# Substitutions in a minibinder against aspartate 1-decarboxylase

The surface covered on bacterial aspartate 1-decarboxylase was a patchwork of strands and loops, with small nonpolar patches among polar side chains and exposed backbone. An 87-residue helical minibinder lay across it.

Target sequence: MFRTMLNSKIHRATVTQADLHYVGSVTIDADLMAAADLLPGEQVTIVDINNGARLETYAISGPAGSGIIGINGAAARLVHPGDLVIIISYGIMDDAEARRHVPKVLFVDAENRIVGQGGDPAAALPGDPSSLRGDVLDPAGARGLGGGA

Starting binder: RELLLRLFENFQRAYGAYRELRDDPEAKERLARRSYEERGLPFQGERALEALEALDRIAYRFMRALARELPDDPRVQRAAREYRPRR

Backbone model:
Amino acid sequence: MFRTMLNSKIHRATVTQADLHYVGSVTIDADLMAAADLLPGEQVTIVDINNGARLETYAISGPAGSGIIGINGAAARLVHPGDLVIIISYGIMDDAEARRHVPKVLFVDAENRIVGQGGDPAAALPGDPSSLRGDVLDPAGARGLGGGA
Amino acid sequence: RELLLRLFENFQRAYGAYRELRDDPEAKERLARRSYEERGLPFQGERALEALEALDRIAYRFMRALARELPDDPRVQRAAREYRPRR
């Protein structure tokens, strides 16, 4: 039996460019690709935190250490430079691999520098009060998410 | 190589406009609003302006990294020398 599992996630990366007229893809700093175990040509899912847009495309390498996250092609109509995104890759693995698989979760700062890395998809960046574990609700966020409807 | 030159051209277009408007908040807002409208996206006011300003800190790293990838391009090399980070 094969399972589709989270392979890696780049959490809250800043979109640095949007190019409607280039080939549909996402350009990602090669250092981020290496840390997130992304190969050139690999499919990724991108979720825009600022507006909720969700798209699928493939990754291409940008200059290492540049901080680039470039949204290319028709997808550039869905995002604006400066938006925060989550870049997600999935892997297909057999049942035994899936049970021992540890995904690569990258945390980046506003300049797309790696500031943390882990294998827990629910993890938040330690010591950052604006970053919560995914399994713990922020009391302010819970009120804003309809706790008092 | 073709990707690298395209990235450079996109940066020059975006950064040139931003650089000229750094000290003019009303003009910066007009540019930002127009950029959102051209994409058909809602303009989110102060949040959109803050996001665009944050990109200036990334731009320095981007230009230096791009210049390492294109060591023989005189336009890229000149741009990397002339760009100054904020602060």
């Amino acid at each position: 039996m094969f399972r589709t599992m989270l392979n890696s996630k780049i959490h809250r990366a800043t979109v640095t460019q949007a190019d409607l007229h280039y080939v549909g893809s996402v350009t990602i700093d090669a250092d981020l690709m290496a840390a997130a175990d992304l190969l050139p040509g690999e499919q990724v899912t991108i979720v825009d935190i600022n507006n909720g847009a969700r798209l699928e495309t493939y990754a291409i390498s940008g200059p290492a250490g540049s901080g680039i996250i470039g949204i290319n092609g028709a997808a550039a109509r869905l995002v604006h430079p400066g938006d925060l995104v989550i870049i997600i890759s999935y892997g297909i693995m057999d049942d035994a691999e899936a049970r021992r698989h540890v995904p690569k979760v990258l945390f980046v700062d506003a300049e797309n520098r790696i500031v943390g890395q882990g294998g827990d998809p629910a993890a938040a960046l330690p010591g950052d009060p604006s970053s919560l574990r995914g399994d713990v609700l922020d009391p302010a966020g819970a009120r804003g998410l309809g706790g008092g409807a | 190589r073709e990707l690298l030159l395209r990235l450079f051209e996109n940066f020059q277009r975006a950064y040139g406009a931003y650089r000229e408007l750094r000290d003019d908040p009303e003009a910066k807002e007009r540019l930002a609003r127009r950029s959102y409208e051209e994409r058909g996206l809602p303009f989110q006011g102060e949040r959109a302006l803050e996001a665009l300003e944050a990109l200036d800190r990334i731009a320095y790293r981007f230009m230096r990294a791009l210049a390492r990838e294109l060591p023989d391009d005189p336009r890229v090399q000149r741009a990397a020398r002339e760009y100054r980070p904020r602060r």

All structures and outcomes here were computed rather than measured, so each ranking is a prediction about binding. Each variant was built on the best design so far, called the current lead, and compared with it. Substitutions always refer to the binder.

## R6F/R39H

The R6F/R39H variant ranked far lower than the starting design. In the binder's first helix, Arg6 had formed a salt bridge with the target's Asp19, hydrogen-bonded to the His21 backbone and rested against Tyr22. Arg39, in the second helix, had lain against the target's His80. Both replacements gave up a long, charged side chain for a ring, but the variant had no reliable pose, and neither could be blamed individually.

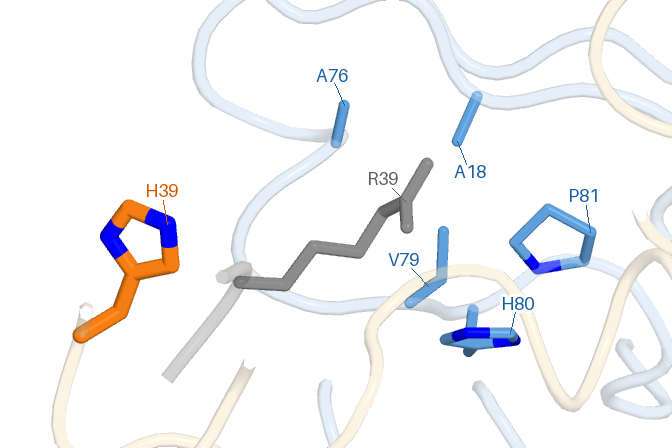
R39H, with the variant laid onto the earlier pose near Ala18, Ala76 and Val79 to Pro81; the old side chain is gray, the new one orange and the target's residues blue. The close-ups each come from a single predicted structure, whose polar contacts are dashed; only those that persist from model to model count as bonds in the text.

## L41F

L41F, in a binder loop, also ranked far lower. Leu41 had only grazed the target's Asn51, yet with phenylalanine the complex could not be placed with confidence. The ring may have been too bulky, though so light a contact did little to explain the drop.

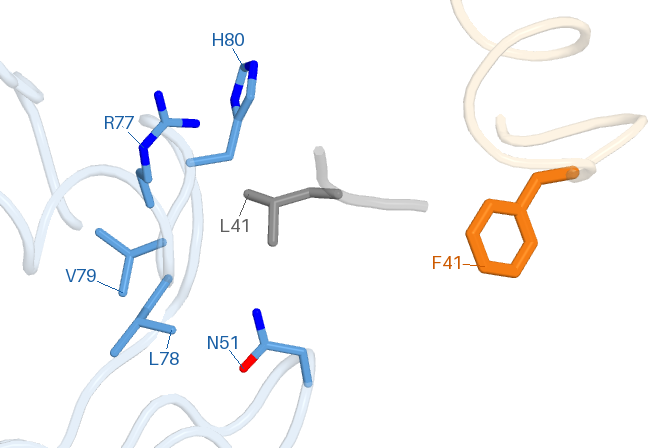
L41F, with the variant laid onto the earlier pose near the target's Asn51 and Arg77 to His80.

## Y36Q/R61T

Combining Y36Q with R61T put the variant far below the current lead. The binder's Tyr36, in the second helix, had no consistent target contact. Arg61, in the third, had hydrogen-bonded to the backbone of the target's Gly65 and Glu111 and lain against Arg113 despite their shared charge. Threonine was probably too short to do the same, but no dependable pose emerged and the two effects could not be separated.

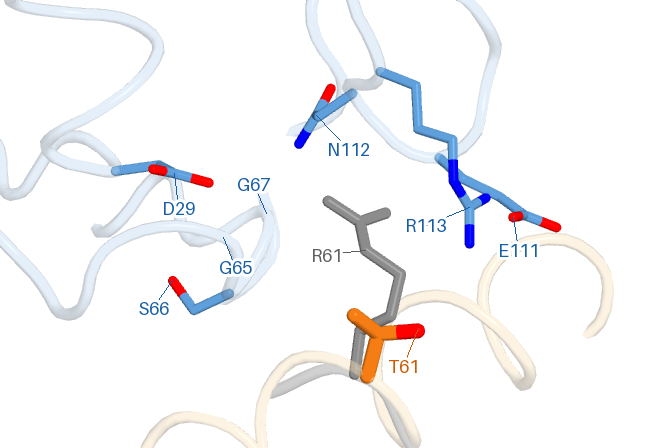
R61T, with the variant laid onto the earlier pose near the target's Asp29, Gly65 to Gly67 and Glu111 to Arg113.

## Y36A

On its own, Y36A left the ranking about where it was. Neither tyrosine nor alanine held a steady contact with the target, so the ring appeared dispensable in this design. The starting sequence remained the current lead.

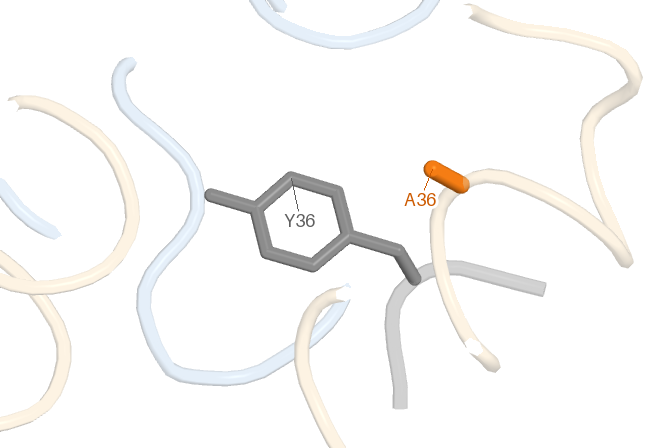
Y36A, with the old binder laid onto the new pose and no target residue close enough to draw.

## L3R

L3R, near the start of the first helix, ranked level with the current lead. Leu3 had packed against the target's Tyr22 and Ile60, which arginine only brushed. Elsewhere, the binder's Arg13 gained a salt bridge with Asp19 and its Phe62 met Pro63, perhaps offsetting the looser packing. The substitution was not kept.

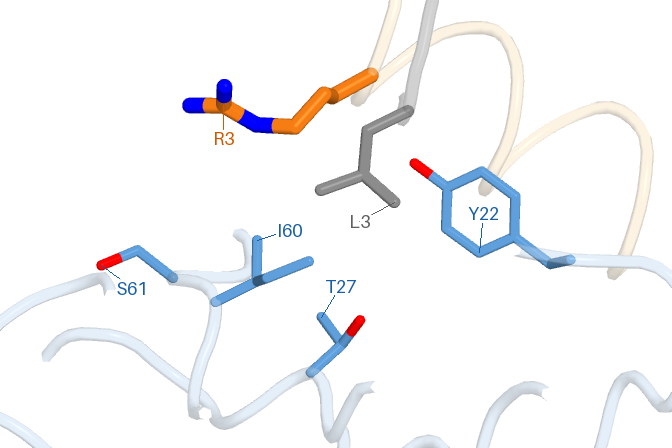
L3R beside the target's Tyr22, Thr27, Ile60 and Ser61.

## A51G

A51G ranked higher and became the current lead. Ala51, in the third helix, had pressed on the target's Gly82, whereas glycine barely reached Gly82 and Thr14. New contacts appeared elsewhere: the binder's Phe11 met Gln17, its Pro42 met Asn51, and its Tyr36 hydrogen-bonded to Asp83. Glycine usually costs a helix some stability, but removing the methyl group may have let the binder settle more comfortably on the target.

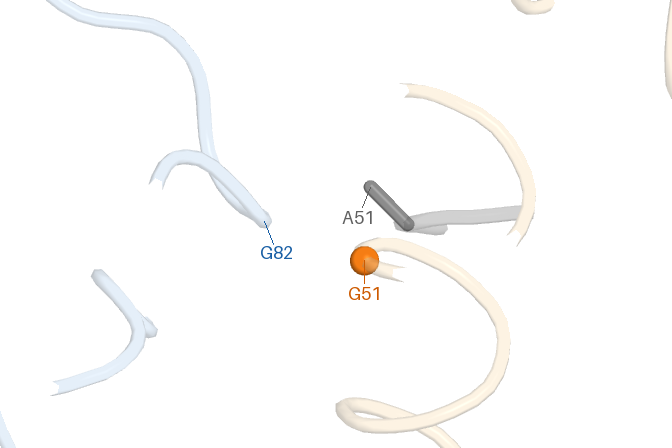
A51G opposite the target's Gly82.

## F62I

With F62I, also in the third helix, the design ranked higher again, and the substitution was carried forward. Phenylalanine had packed on the target's Ile68; isoleucine kept that contact and added Thr16, suggesting that a compact, branched side chain suited this patch. The binder's Leu7 also gained a backbone hydrogen bond to Gln17. The gain came despite lost contacts from binder Asn10 to Asp19, Pro42 to Asn51 and Ile58 to Thr14.

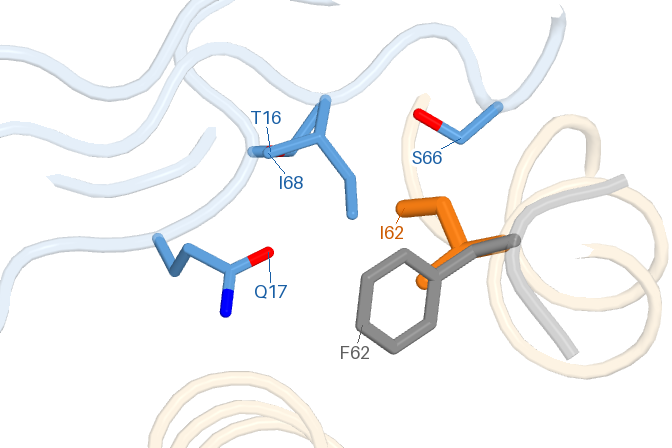
F62I among the target's Thr16, Gln17, Ser66 and Ile68.

## Y36E/R61K

The Y36E/R61K pair ranked lower. By now the binder's Tyr36 was packing on the target's His80 as well as bonding to Asp83. Glutamate did neither, and its charge could have been unwelcome near that aspartate. Lys61 kept the bond to the target's Glu111 backbone and touched Ser66, but lost the Gly65 bond while remaining near the like-charged Arg113. Either substitution could have contributed, and both were dropped.

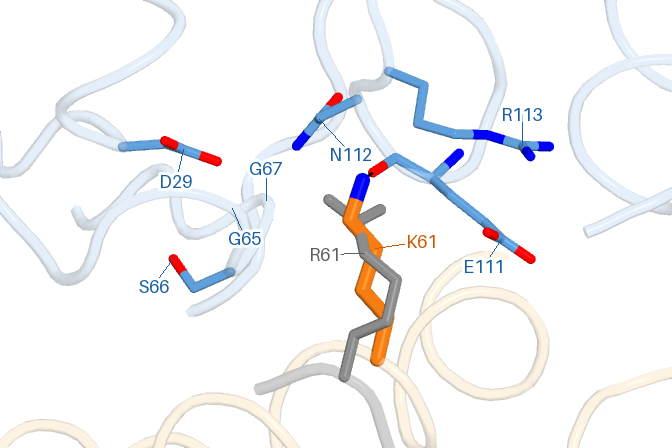
R61K near the target's Asp29, Gly65 to Gly67 and Glu111 to Arg113.

## Y36F

Y36F, which removed only a hydroxyl group, ranked below the current lead. The ring lost the target's His80 and Asp83 and lay against Asn50 instead. The binder's Ser35 and Arg39 also left His80, with Ser35 taking up a bond to Asp83. The hydroxyl had probably helped hold the second helix in position. Y36A had been neutral, but in a design where the tyrosine had not yet engaged the target.

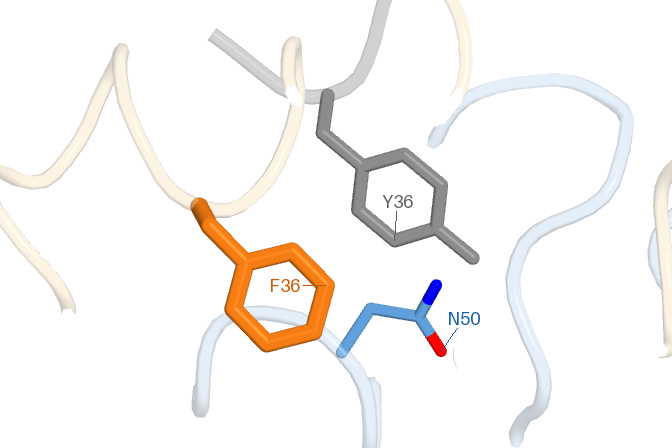
Y36F near the target's Asn50, with the old binder laid onto the new pose.

## A54E

Introducing A54E into the third helix lowered the ranking. Alanine had made only glancing contact with the target's Thr14 and Ala110. Glutamate packed on Ala110 but gained no hydrogen bond, and the binder's Arg57 lost its salt bridge with the target's Glu111. An acid with no partner may have been a poor fit beside this already acidic loop.

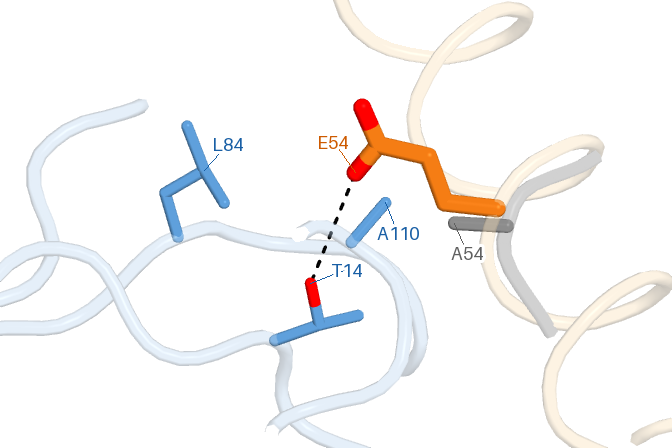
A54E near the target's Thr14, Leu84 and Ala110.

## A54R

A54R ranked higher, making this variant the current lead. Where alanine had hardly reached the target, arginine lay along Thr14, Leu84 and Ala110 and hydrogen-bonded to Thr14 and the Gly82 backbone. Its long stem and hydrogen-donating tip appeared to suit this mixed surface, and the binder's Asn10 also picked up contact with Gln17. The salt bridge from binder Arg57 to Glu111 vanished here too, so its loss alone was unlikely to explain the glutamate result.

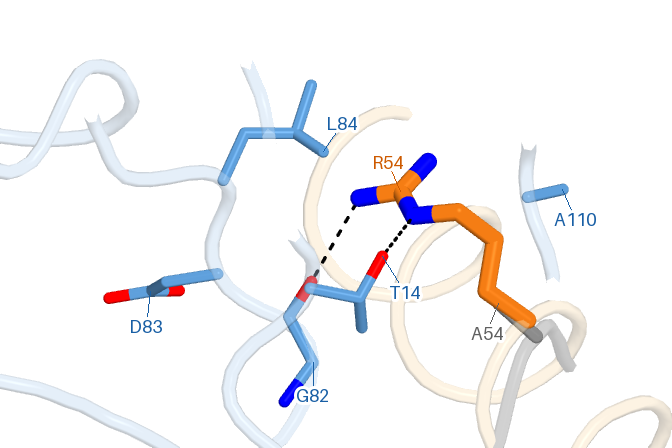
A54R among the target's Thr14, Gly82, Asp83, Leu84 and Ala110.

## R30A/A32L

Together, R30A and A32L in the second helix ranked higher, and both were kept. Position 30 had no steady target contact before or after, while Leu32 just reached the target's His80, which alanine had not. The binder's Ser35 gained packing on His80, its Arg6 traded packing on His21 for a backbone hydrogen bond, and its Arg39 lost Pro81. These small shifts did not clearly account for the gain, and neither substitution was tested alone.

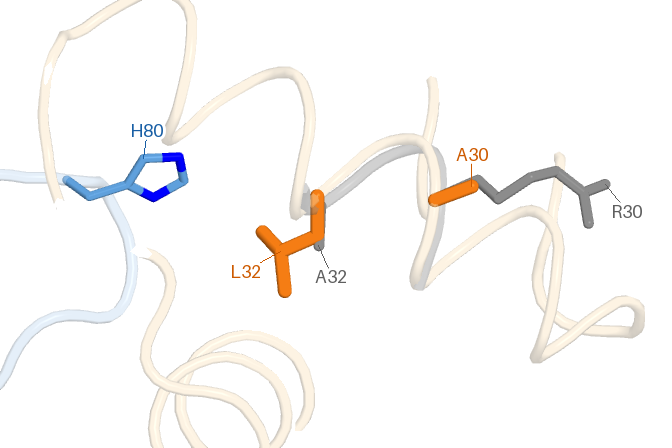
A32L and R30A, shown with the target's His80.

## G51H

G51H ranked far lower than the current lead. Histidine packed on the target's Gly82, which glycine had scarcely touched, but hydrogen bonds disappeared from binder Tyr36 to Asp83, Gln44 to the Asn50 backbone and Arg54 to Thr14. New contacts from the binder's Asn10 and Ile58 did not compensate. With glycine ahead of both alanine and histidine, the likeliest reading was that a side chain here kept neighboring residues from their partners.

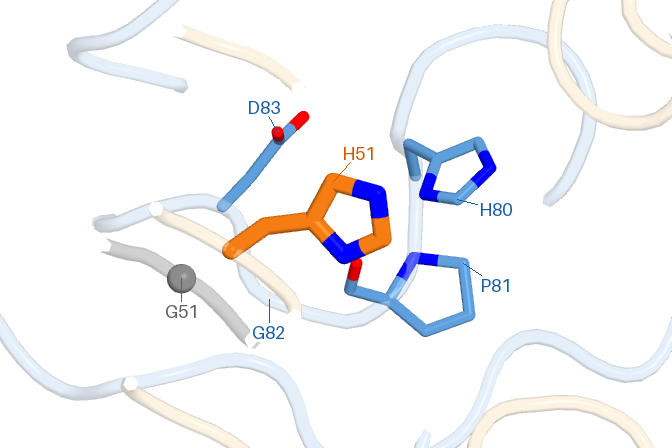
G51H beside the target's His80, Pro81, Gly82 and Asp83.

## V76I

The ranking was essentially unchanged by V76I. This position in the fourth helix made no lasting target contact with either residue, so the extra carbon had no evident role at the interface. Valine stayed.

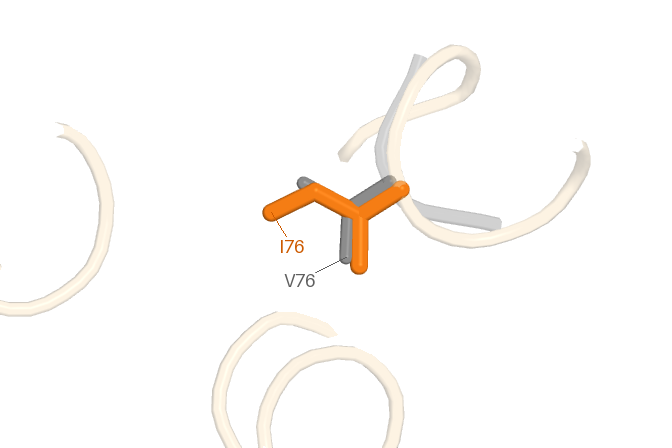
V76I, with no target residue close enough to draw.

## R61A

R61A ranked lower. The binder's Arg61 had bonded to the backbone of the target's Gly65 and Glu111 and packed on Ser66 and Arg113, whereas alanine merely skimmed Gly65 and Ser66. Those interactions apparently outweighed any repulsion from Arg113. This agreed with the earlier threonine and lysine variants, although each of those had carried a second substitution.

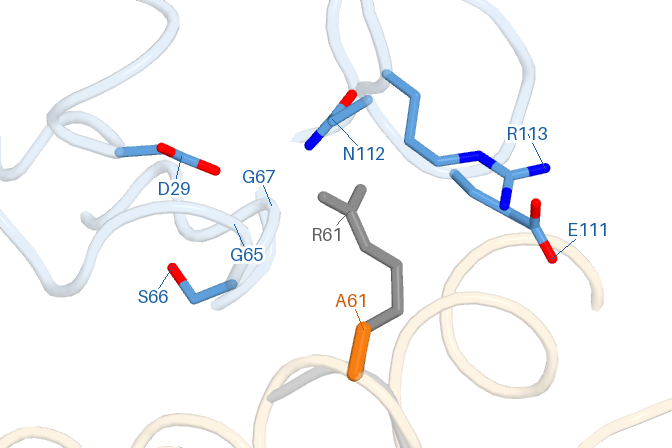
R61A near the target's Asp29, Gly65 to Gly67 and Glu111 to Arg113.

## R6E

Despite reversing a charge, R6E ranked about the same and was not adopted. Glutamate gave up arginine's links to the target's Asp19 and His21 but kept the packing on Tyr22 and added a hydrogen bond to it. The binder's Arg13 took over the Asp19 salt bridge, its Asn10 reached Tyr22, and its Arg39 bonded to the Ala18 backbone. Other residues thus seemed able to cover for Arg6.

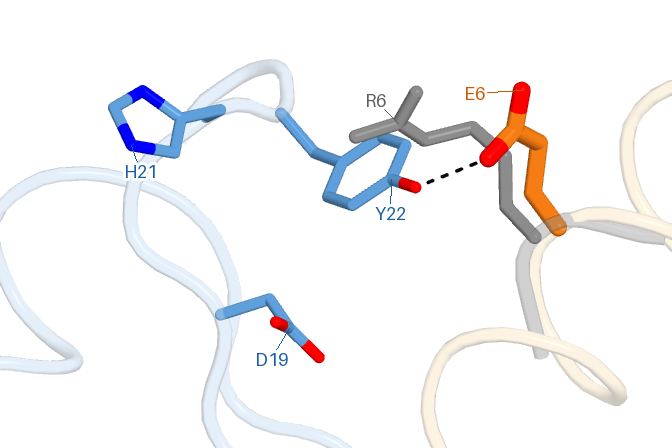
R6E beside the target's Asp19, His21 and Tyr22.

## L55F

L55F, in the third helix, fell far below the current lead. Leucine had fitted against the target's Thr16, Pro81 and Gly82; phenylalanine kept Thr16 and Pro81 but lost Gly82. The rigid ring may have been too large for this spot, although that modest change in contacts did not fully explain the fall.

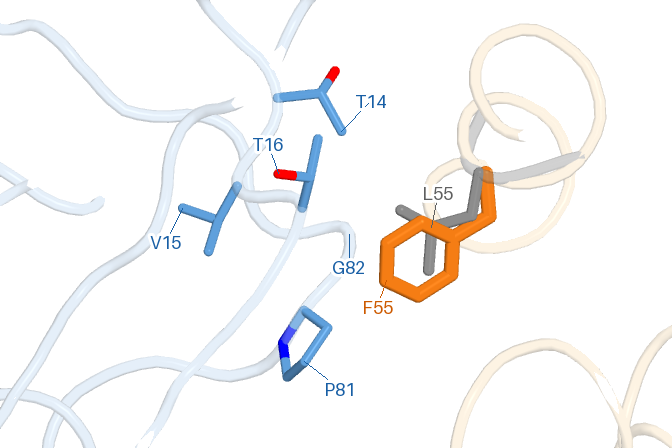
L55F near the target's Thr14 to Thr16, Pro81 and Gly82.

## The resulting design

The best design carried R30A/A32L/A51G/A54R/F62I. It ranked far higher than the start, with a confidently predicted interface.

Final binder: RELLLRLFENFQRAYGAYRELRDDPEAKEALLRRSYEERGLPFQGERALEGLERLDRIAYRIMRALARELPDDPRVQRAAREYRPRR

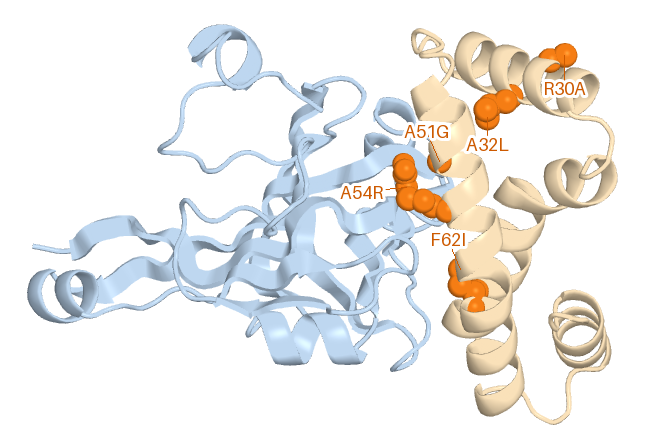
The whole final complex, with the target pale blue, the binder pale orange and the side chains that differ from the start as orange spheres.

## What the predictions favored on this target

The third helix carried much of the interface. The predictions favored aliphatic side chains around the target's Thr16, with leucine at binder position 55 and isoleucine at 62, and glycine at 51 opposite Gly82. They favored arginine at 54, spanning the target's Thr14, Gly82, Leu84 and Ala110, and at 61, reaching the backbone of Gly65 and Glu111.

In the second helix, tyrosine was preferred at 36 once it engaged the target's His80 and Asp83, with the binder's Ser35 and Arg39 also gathered around His80. The first helix covered the target's Asp19 and Tyr22, and tolerated arginine at position 3 or glutamate at 6.

The changes to avoid, by these predictions, were rings at binder positions 41, 51 and 55, an acid at 54, a short side chain at 61 and removal of the engaged Tyr36 hydroxyl.